Student: The target is a HicB-like antitoxin domain-containing protein from Bacillota, and the binder is a nanobody.

Target sequence: MKKLLYPACFYPCEEQEGYTVVVPDLPGCVTQGKSLIDAIGMAVDAASGWVLDEMEDGKPIPPASKIEDVQADERPGGFVKLIELDADALRPAE

Starting nanobody: QVQLVESGGGMVQPGGSLRLSCAASGFTFSAYFSHWVRRAPGKGPEWVSTISGRHGSIYYADSVKGRFTISRDNAKNTLYLQMNSLKPEDTALYYCAKSRPFIPGDLSFIDYWGQGTQVTVSS

Predicted complex (target, then binder):
Amino acid sequence: MKKLLYPACFYPCEEQEGYTVVVPDLPGCVTQGKSLIDAIGMAVDAASGWVLDEMEDGKPIPPASKIEDVQADERPGGFVKLIELDADALRPAE
Amino acid sequence: QVQLVESGGGMVQPGGSLRLSCAASGFTFSAYFSHWVRRAPGKGPEWVSTISGRHGSIYYADSVKGRFTISRDNAKNTLYLQMNSLKPEDTALYYCAKSRPFIPGDLSFIDYWGQGTQVTVSS
Repeated sequence: MKKLLYPACFYPCEEQEGYTVVVPDLPGCVTQGKSLIDAIGMAVDAASGWVLDEMEDGKPIPPASKIEDVQADERPGGFVKLIELDADALRPAE
Repeated sequence: QVQLVESGGGMVQPGGSLRLSCAASGFTFSAYFSHWVRRAPGKGPEWVSTISGRHGSIYYADSVKGRFTISRDNAKNTLYLQMNSLKPEDTALYYCAKSRPFIPGDLSFIDYWGQGTQVTVSS
């Protein structure tokens, strides 16, 4: 069973606590969390759903970028963390 | 085929309670964000509540906070909305929905909608 690790860009919200998270290797994979810990969990959920949809559509899963090649520079205060996708979420629907 | 089938709507007096259910099938329920969205007569859709996939984080619109409780049962592939202290303003068609991405209050990411269940709150 293969682990799936993607770099994710975290940006502090401007007018509230929390973070917006973007997974650049997964186009359209964006979410938000109330705290850093919440944002990490939300990003894992969003990315897992994203990847599962592609697998069910028979599409290739985008390869993960190396973390050093990803820059969180769309907004001030951005930073990058690896997220590990949930292996159970990668199973096809029964 | 993805299916979301809502039930539990009905007529109730102000101050009453209802519990909505949504039966999900045709996709891995625990891997997606699940939502309740409502549409009042003559109005556009209004986001009500969201529960994340396995992380389990819960979000509510300010208008329902403290009165509504979202929950899910992954073993039964069922989403719930417990609605207490109902007001006439809560009268609407309530939809179950799913998405991959989620930004609170943003409905543009919803992948699939159920048919809805009617809730009517009147004296």

What does the site look like?

Tutor: Numbering each chain sequentially, it centres on a target helix bearing acidic Asp38, Asp45 and Asp53 among nonpolar Met42, Ala46, Trp50 and Leu52. A strand around Val30 and a stretch near Asp86 also take part. All structures and binding outcomes here are computed, not measured. Each variant is compared with the template, the best design so far.

Student: What happens with Arg54 to Pro, Pro101 to Ser and Phe102 to Gln together in the nanobody?

Tutor: Predicted affinity rises, and this becomes the template. In CDR3, Ser101 hydrogen-bonds to the target's Val30 backbone, which proline's side chain cannot do. Gln102 keeps a backbone bond to target Thr31 but loses phenylalanine's other contacts, and Pro54 gives up a salt bridge to target Asp86. This variant alone cannot assign the credit.

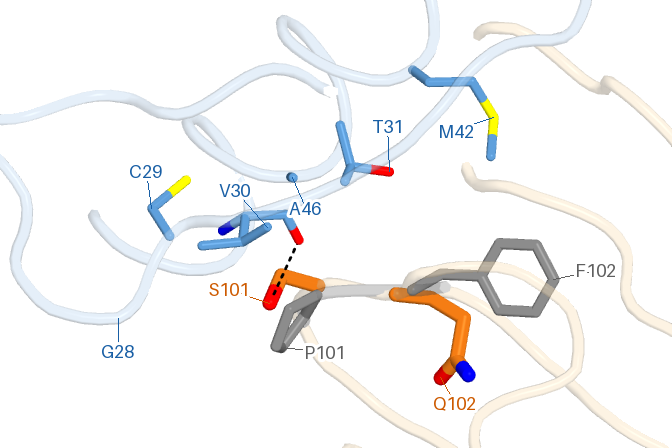
Phe102 to Gln and Pro101 to Ser, with old side chains gray, new ones orange, and target residues including Val30, Thr31 and Met42 blue. Only one of the repeated predictions is pictured each time, with dashes for its possible hydrogen bonds; a bond that most other predictions lack is treated as absent in the text.

Student: And His55 to Ser?

Tutor: It underperforms badly in silico. In CDR2, His55 hydrogen-bonds to target Asp38 and rests against Gly41 and Met42. Serine is probably too short to do both, though the variant cannot be placed reliably on the target.

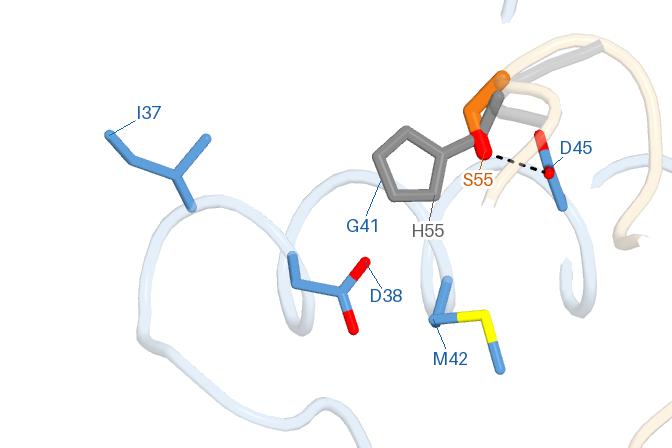
His55 to Ser, with target Asp38, Gly41 and Met42.

Student: What about returning Pro54 to Arg?

Tutor: That outperforms the template in silico and is kept. Proline only grazes the target, whereas arginine restores the salt bridge to Asp86 and a backbone hydrogen bond to Asp45. Its positive charge and backbone NH, both absent in proline, seem suited to this acidic patch.

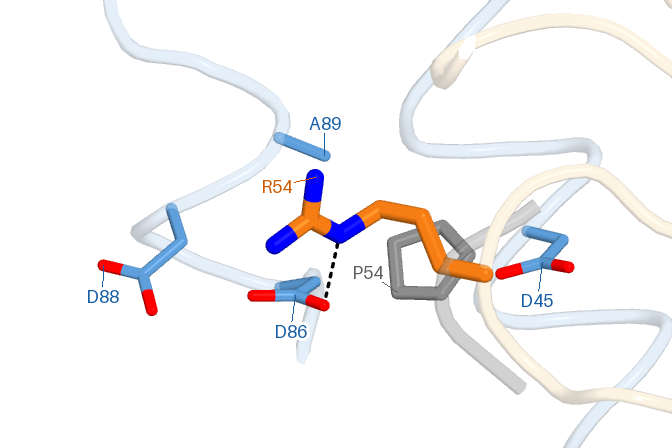
Pro54 to Arg, with target Asp45, Asp86 and Ala89.

Student: How does Arg100 to Tyr fare?

Tutor: Predicted affinity falls sharply. Either side chain at this CDR3 position lies against target Trp50, but only arginine forms a salt bridge with Asp53, so the charge likely matters.

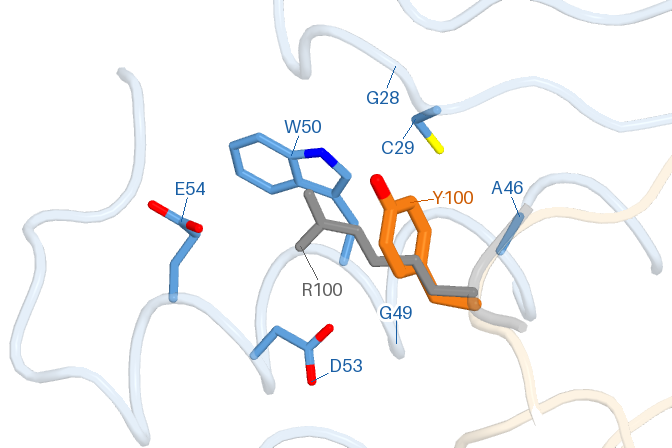
Arg100 to Tyr, with target Gly49, Trp50 and Asp53.

Student: And Ser101 to Tyr?

Tutor: It underperforms in silico. The ring meets target Gly28, Cys29, Ala46 and Trp50, but serine's hydrogen bonds to the Gly28 and Val30 backbone disappear. The added packing apparently does not compensate.

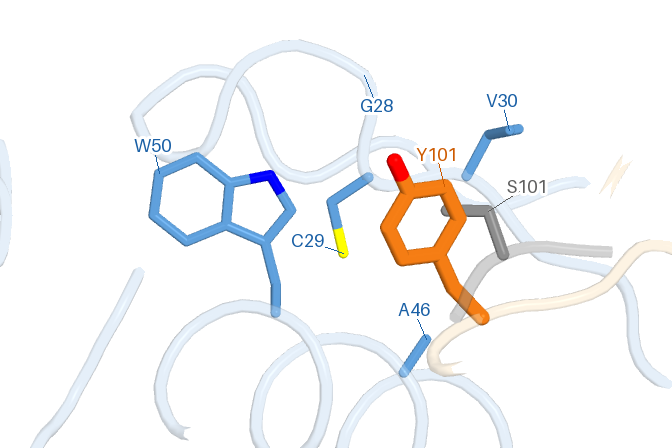
Ser101 to Tyr, with target Gly28, Val30 and Trp50.

Student: What does Phe33 to Leu do?

Tutor: It brings a large fall in predicted affinity. Phe33, in CDR1, sits against Met42, Asp45 and Ala46 of the target helix. Leucine may cover that surface less well than a flat ring, but its modelled placement is too uncertain to tell.

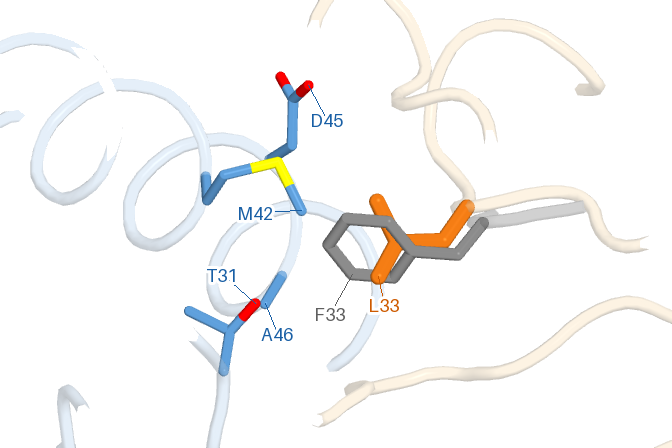
Phe33 to Leu, with target Met42, Asp45 and Ala46.

Student: How about Ala31 to Ile, also in CDR1?

Tutor: Predicted affinity rises, giving a new template. Alanine scarcely reaches the target, while isoleucine settles against its Ser48 and Leu52. The neighbouring binder Tyr32 also gains contact with target Gly49 and Leu52. A larger nonpolar side chain plausibly fills spare room along the helix.

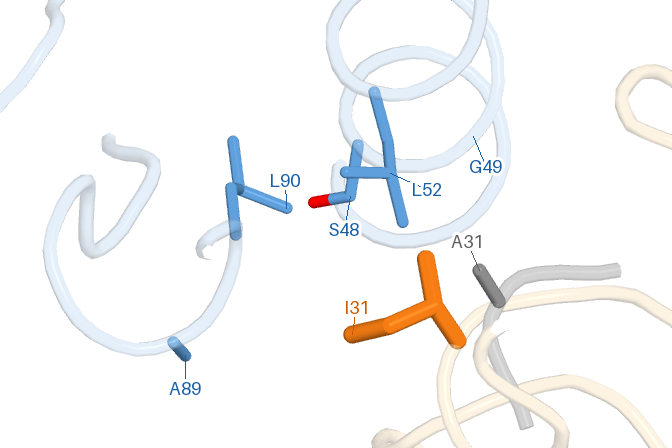
Ala31 to Ile, with target Ser48, Leu52 and Ala89.

Student: And Gln102 to Ser?

Tutor: This variant outperforms the template in silico and takes its place. The backbone bond to target Thr31 stays and the one to Val30 goes, while binder Ser101 shifts its hydrogen bonding from the target's Gly28 backbone to Val30. A smaller residue may let the loop settle better, but the contacts give no clear explanation.

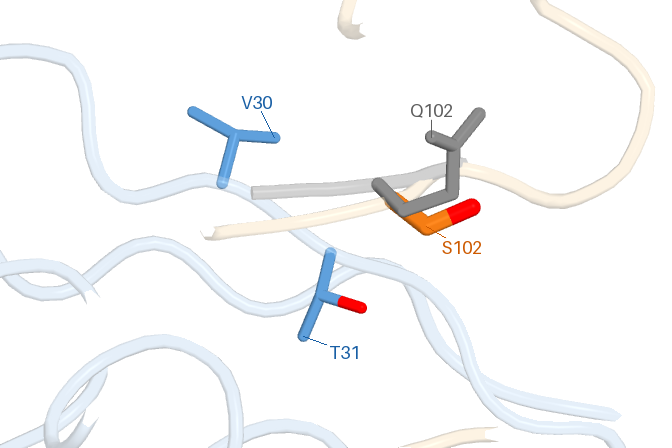
Gln102 to Ser, with target Val30 and Thr31.

Student: What about its neighbour, Ile103 to Leu?

Tutor: Predicted affinity falls. Both side chains lean on Thr31 and Gln32 of the target strand, so the contacts do not explain the difference.

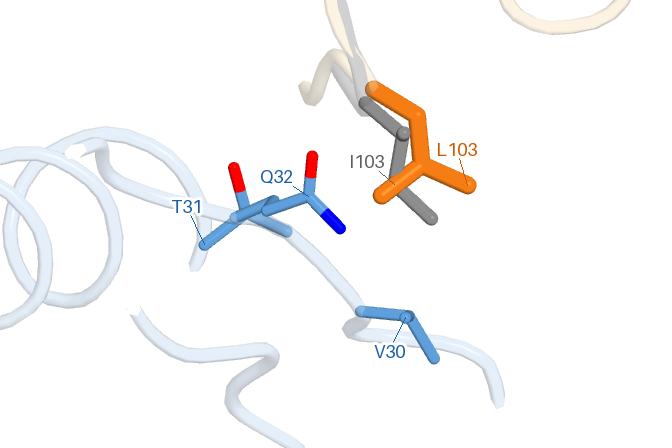
Ile103 to Leu, with target Val30, Thr31 and Gln32.

Student: What comes of changing Ser101 back to Pro?

Tutor: It underperforms by a wide margin in silico. Proline touches target Cys29, Ala46 and Trp50 but loses the hydrogen bond to the Val30 backbone. This isolates a replacement from the first variant and supports serine's contribution, probably through its hydroxyl.

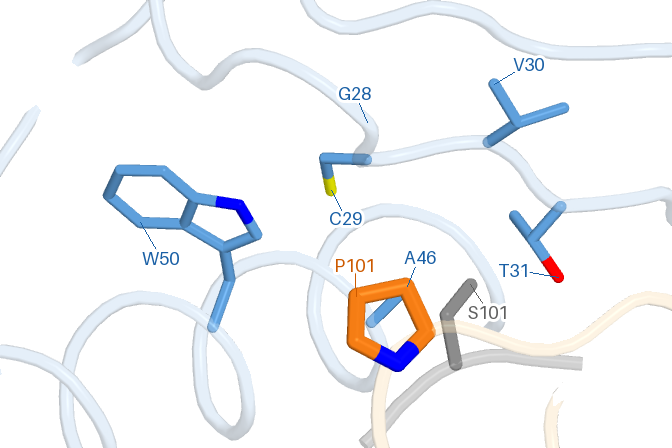
Ser101 to Pro, with target Cys29, Val30, Ala46 and Trp50.

Student: And Thr28 to Met?

Tutor: Predicted affinity is about level, so the template stays. Both residues at this CDR1 position contact target Leu52. Threonine's bond to the target's Arg91 backbone is lost, as is binder Arg54's salt bridge, suggesting that neither is indispensable here.

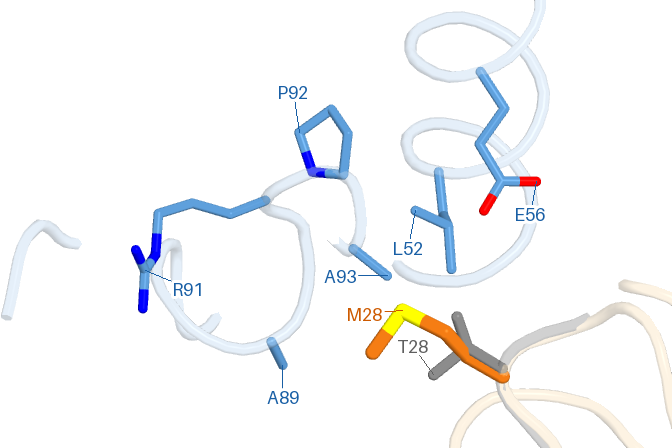
Thr28 to Met, with target Leu52 and Arg91.

Student: How does Ser57 to Pro do?

Tutor: Predicted affinity falls steeply. In CDR2, serine hydrogen-bonds to target Asp38, whereas proline merely rests against Asp38 and Met42. Binder His55 also loses its bond to the Asp38 backbone, so proline may disturb the surrounding loop.

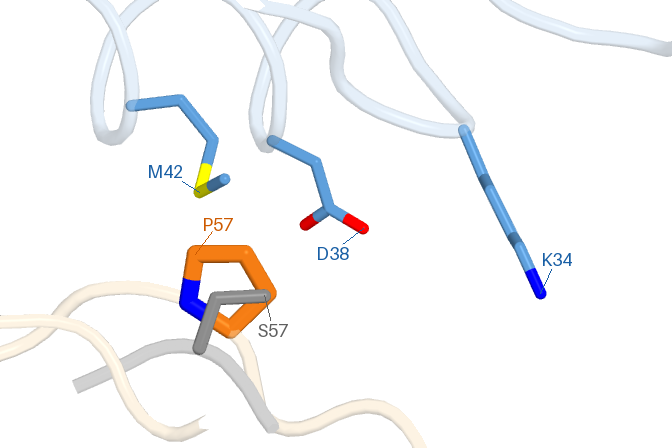
Ser57 to Pro, with target Lys34, Asp38 and Met42.

Student: What about Ile31 to Ser, Tyr32 to Asp and Ser101 to Ala together?

Tutor: In silico, the combination greatly underperforms. Ser31 loses isoleucine's fit against target Ser48 and Leu52. Asp32 puts a negative charge beside target Asp53, where tyrosine offers a hydrogen bond. Ala101 has no hydroxyl for the target's Val30 backbone. Each could hurt, but their effects cannot be separated.

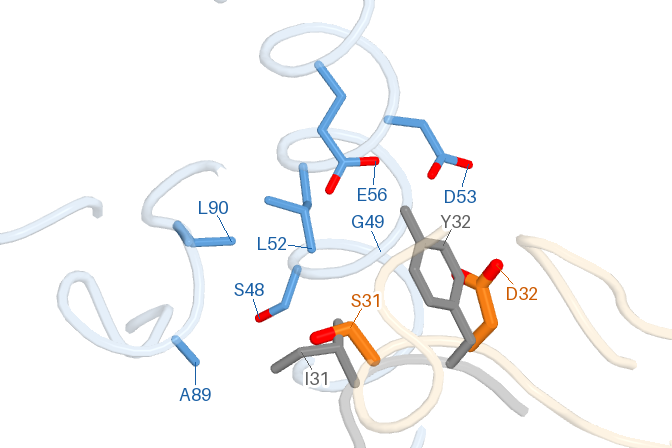
Ile31 to Ser and Tyr32 to Asp, with target Ser48, Leu52 and Asp53.

Student: And the nanobody's Ser52 to Phe?

Tutor: Predicted affinity falls a long way. This CDR2 serine hydrogen-bonds to target Asp45. Phenylalanine's side chain cannot, and may crowd the helix, although no trustworthy arrangement of the complex emerges to show it.

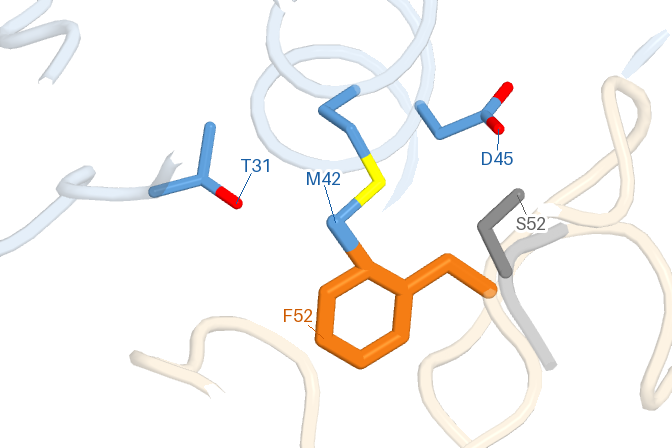
Ser52 to Phe, with target Thr31, Met42 and Asp45.

Student: What does Phe33 to His give?

Tutor: It underperforms heavily in silico. Histidine retains contact with target Met42 but not Asp45 or Ala46. Taken with the leucine variant, this suggests the position needs a ring that is both large and nonpolar.

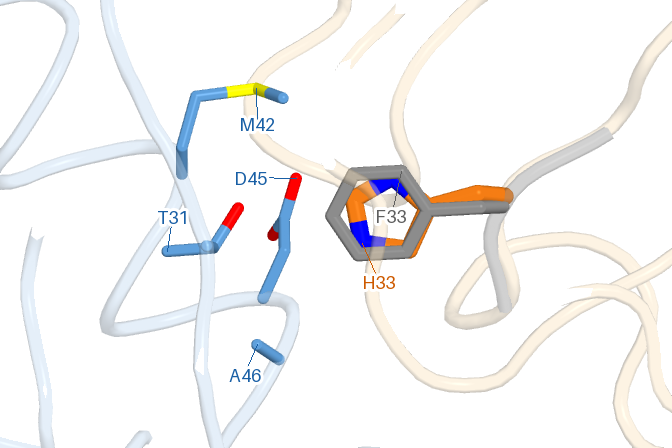
Phe33 to His, with target Met42, Asp45 and Ala46.

Student: And Ser101 to Tyr on the present template?

Tutor: Predicted affinity falls again. Tyrosine now hydrogen-bonds to the target's Gly28 backbone and lies against Cys29, Ala46 and Trp50, yet lacks serine's bond to Val30. Every alternative tried at this position lacks that bond, which suggests it matters.

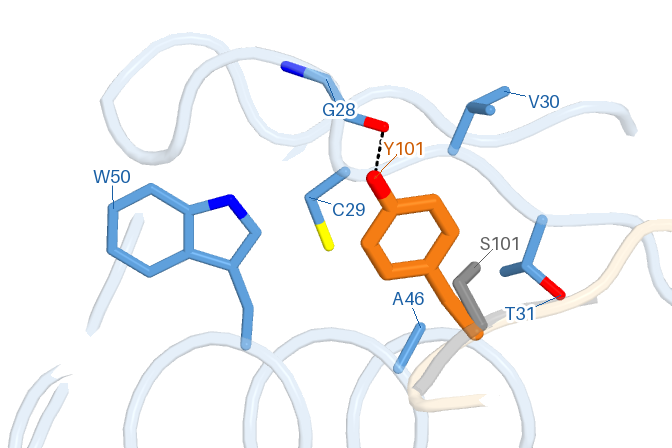
Ser101 to Tyr, with target Gly28, Cys29, Val30 and Trp50.

Student: Which design is best overall?

Tutor: The one carrying Ala31 to Ile, Pro101 to Ser and Phe102 to Ser, with Arg54 restored. Its predicted affinity is far above the starting nanobody's, and its interface is modelled with confidence.

Final nanobody: QVQLVESGGGMVQPGGSLRLSCAASGFTFSIYFSHWVRRAPGKGPEWVSTISGRHGSIYYADSVKGRFTISRDNAKNTLYLQMNSLKPEDTALYYCAKSRSSIPGDLSFIDYWGQGTQVTVSS

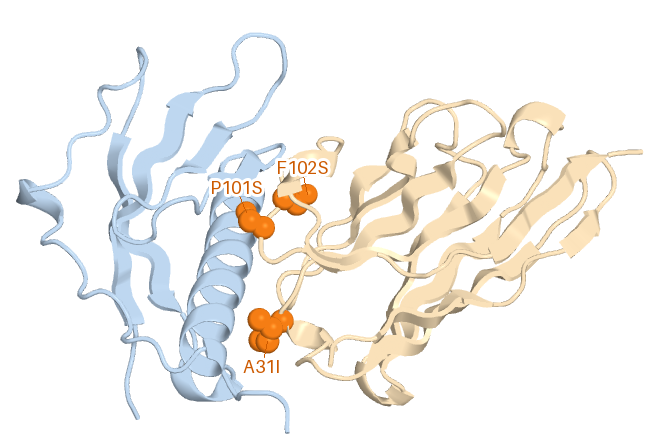
The final complex, with the target pale blue, the binder pale orange and side chains that differ from the start as orange spheres.

Student: So what does this target want from a binder?

Tutor: The predictions favor polar partners for its acidic residues: binder His55 and Ser57 at Asp38, a small Ser52 at Asp45, and positively charged Arg100 and Arg54 at Asp53 and Asp86 respectively. On the helix's nonpolar surface, they favor the binder's aromatic Phe33 and hydrophobic Ile31. Along the target strand, they prefer a small hydrogen-bond donor at binder position 101, serine over glutamine at 102, and isoleucine over leucine at 103. Position 28 accepts threonine or methionine.

They disfavor proline at binder positions 57 and 101, bulky rings at 52 and 101, shrinking Phe33 or His55, and removing Arg100's charge. An acidic residue facing target Asp53 also looks unfavorable, though that evidence comes only from a combined variant.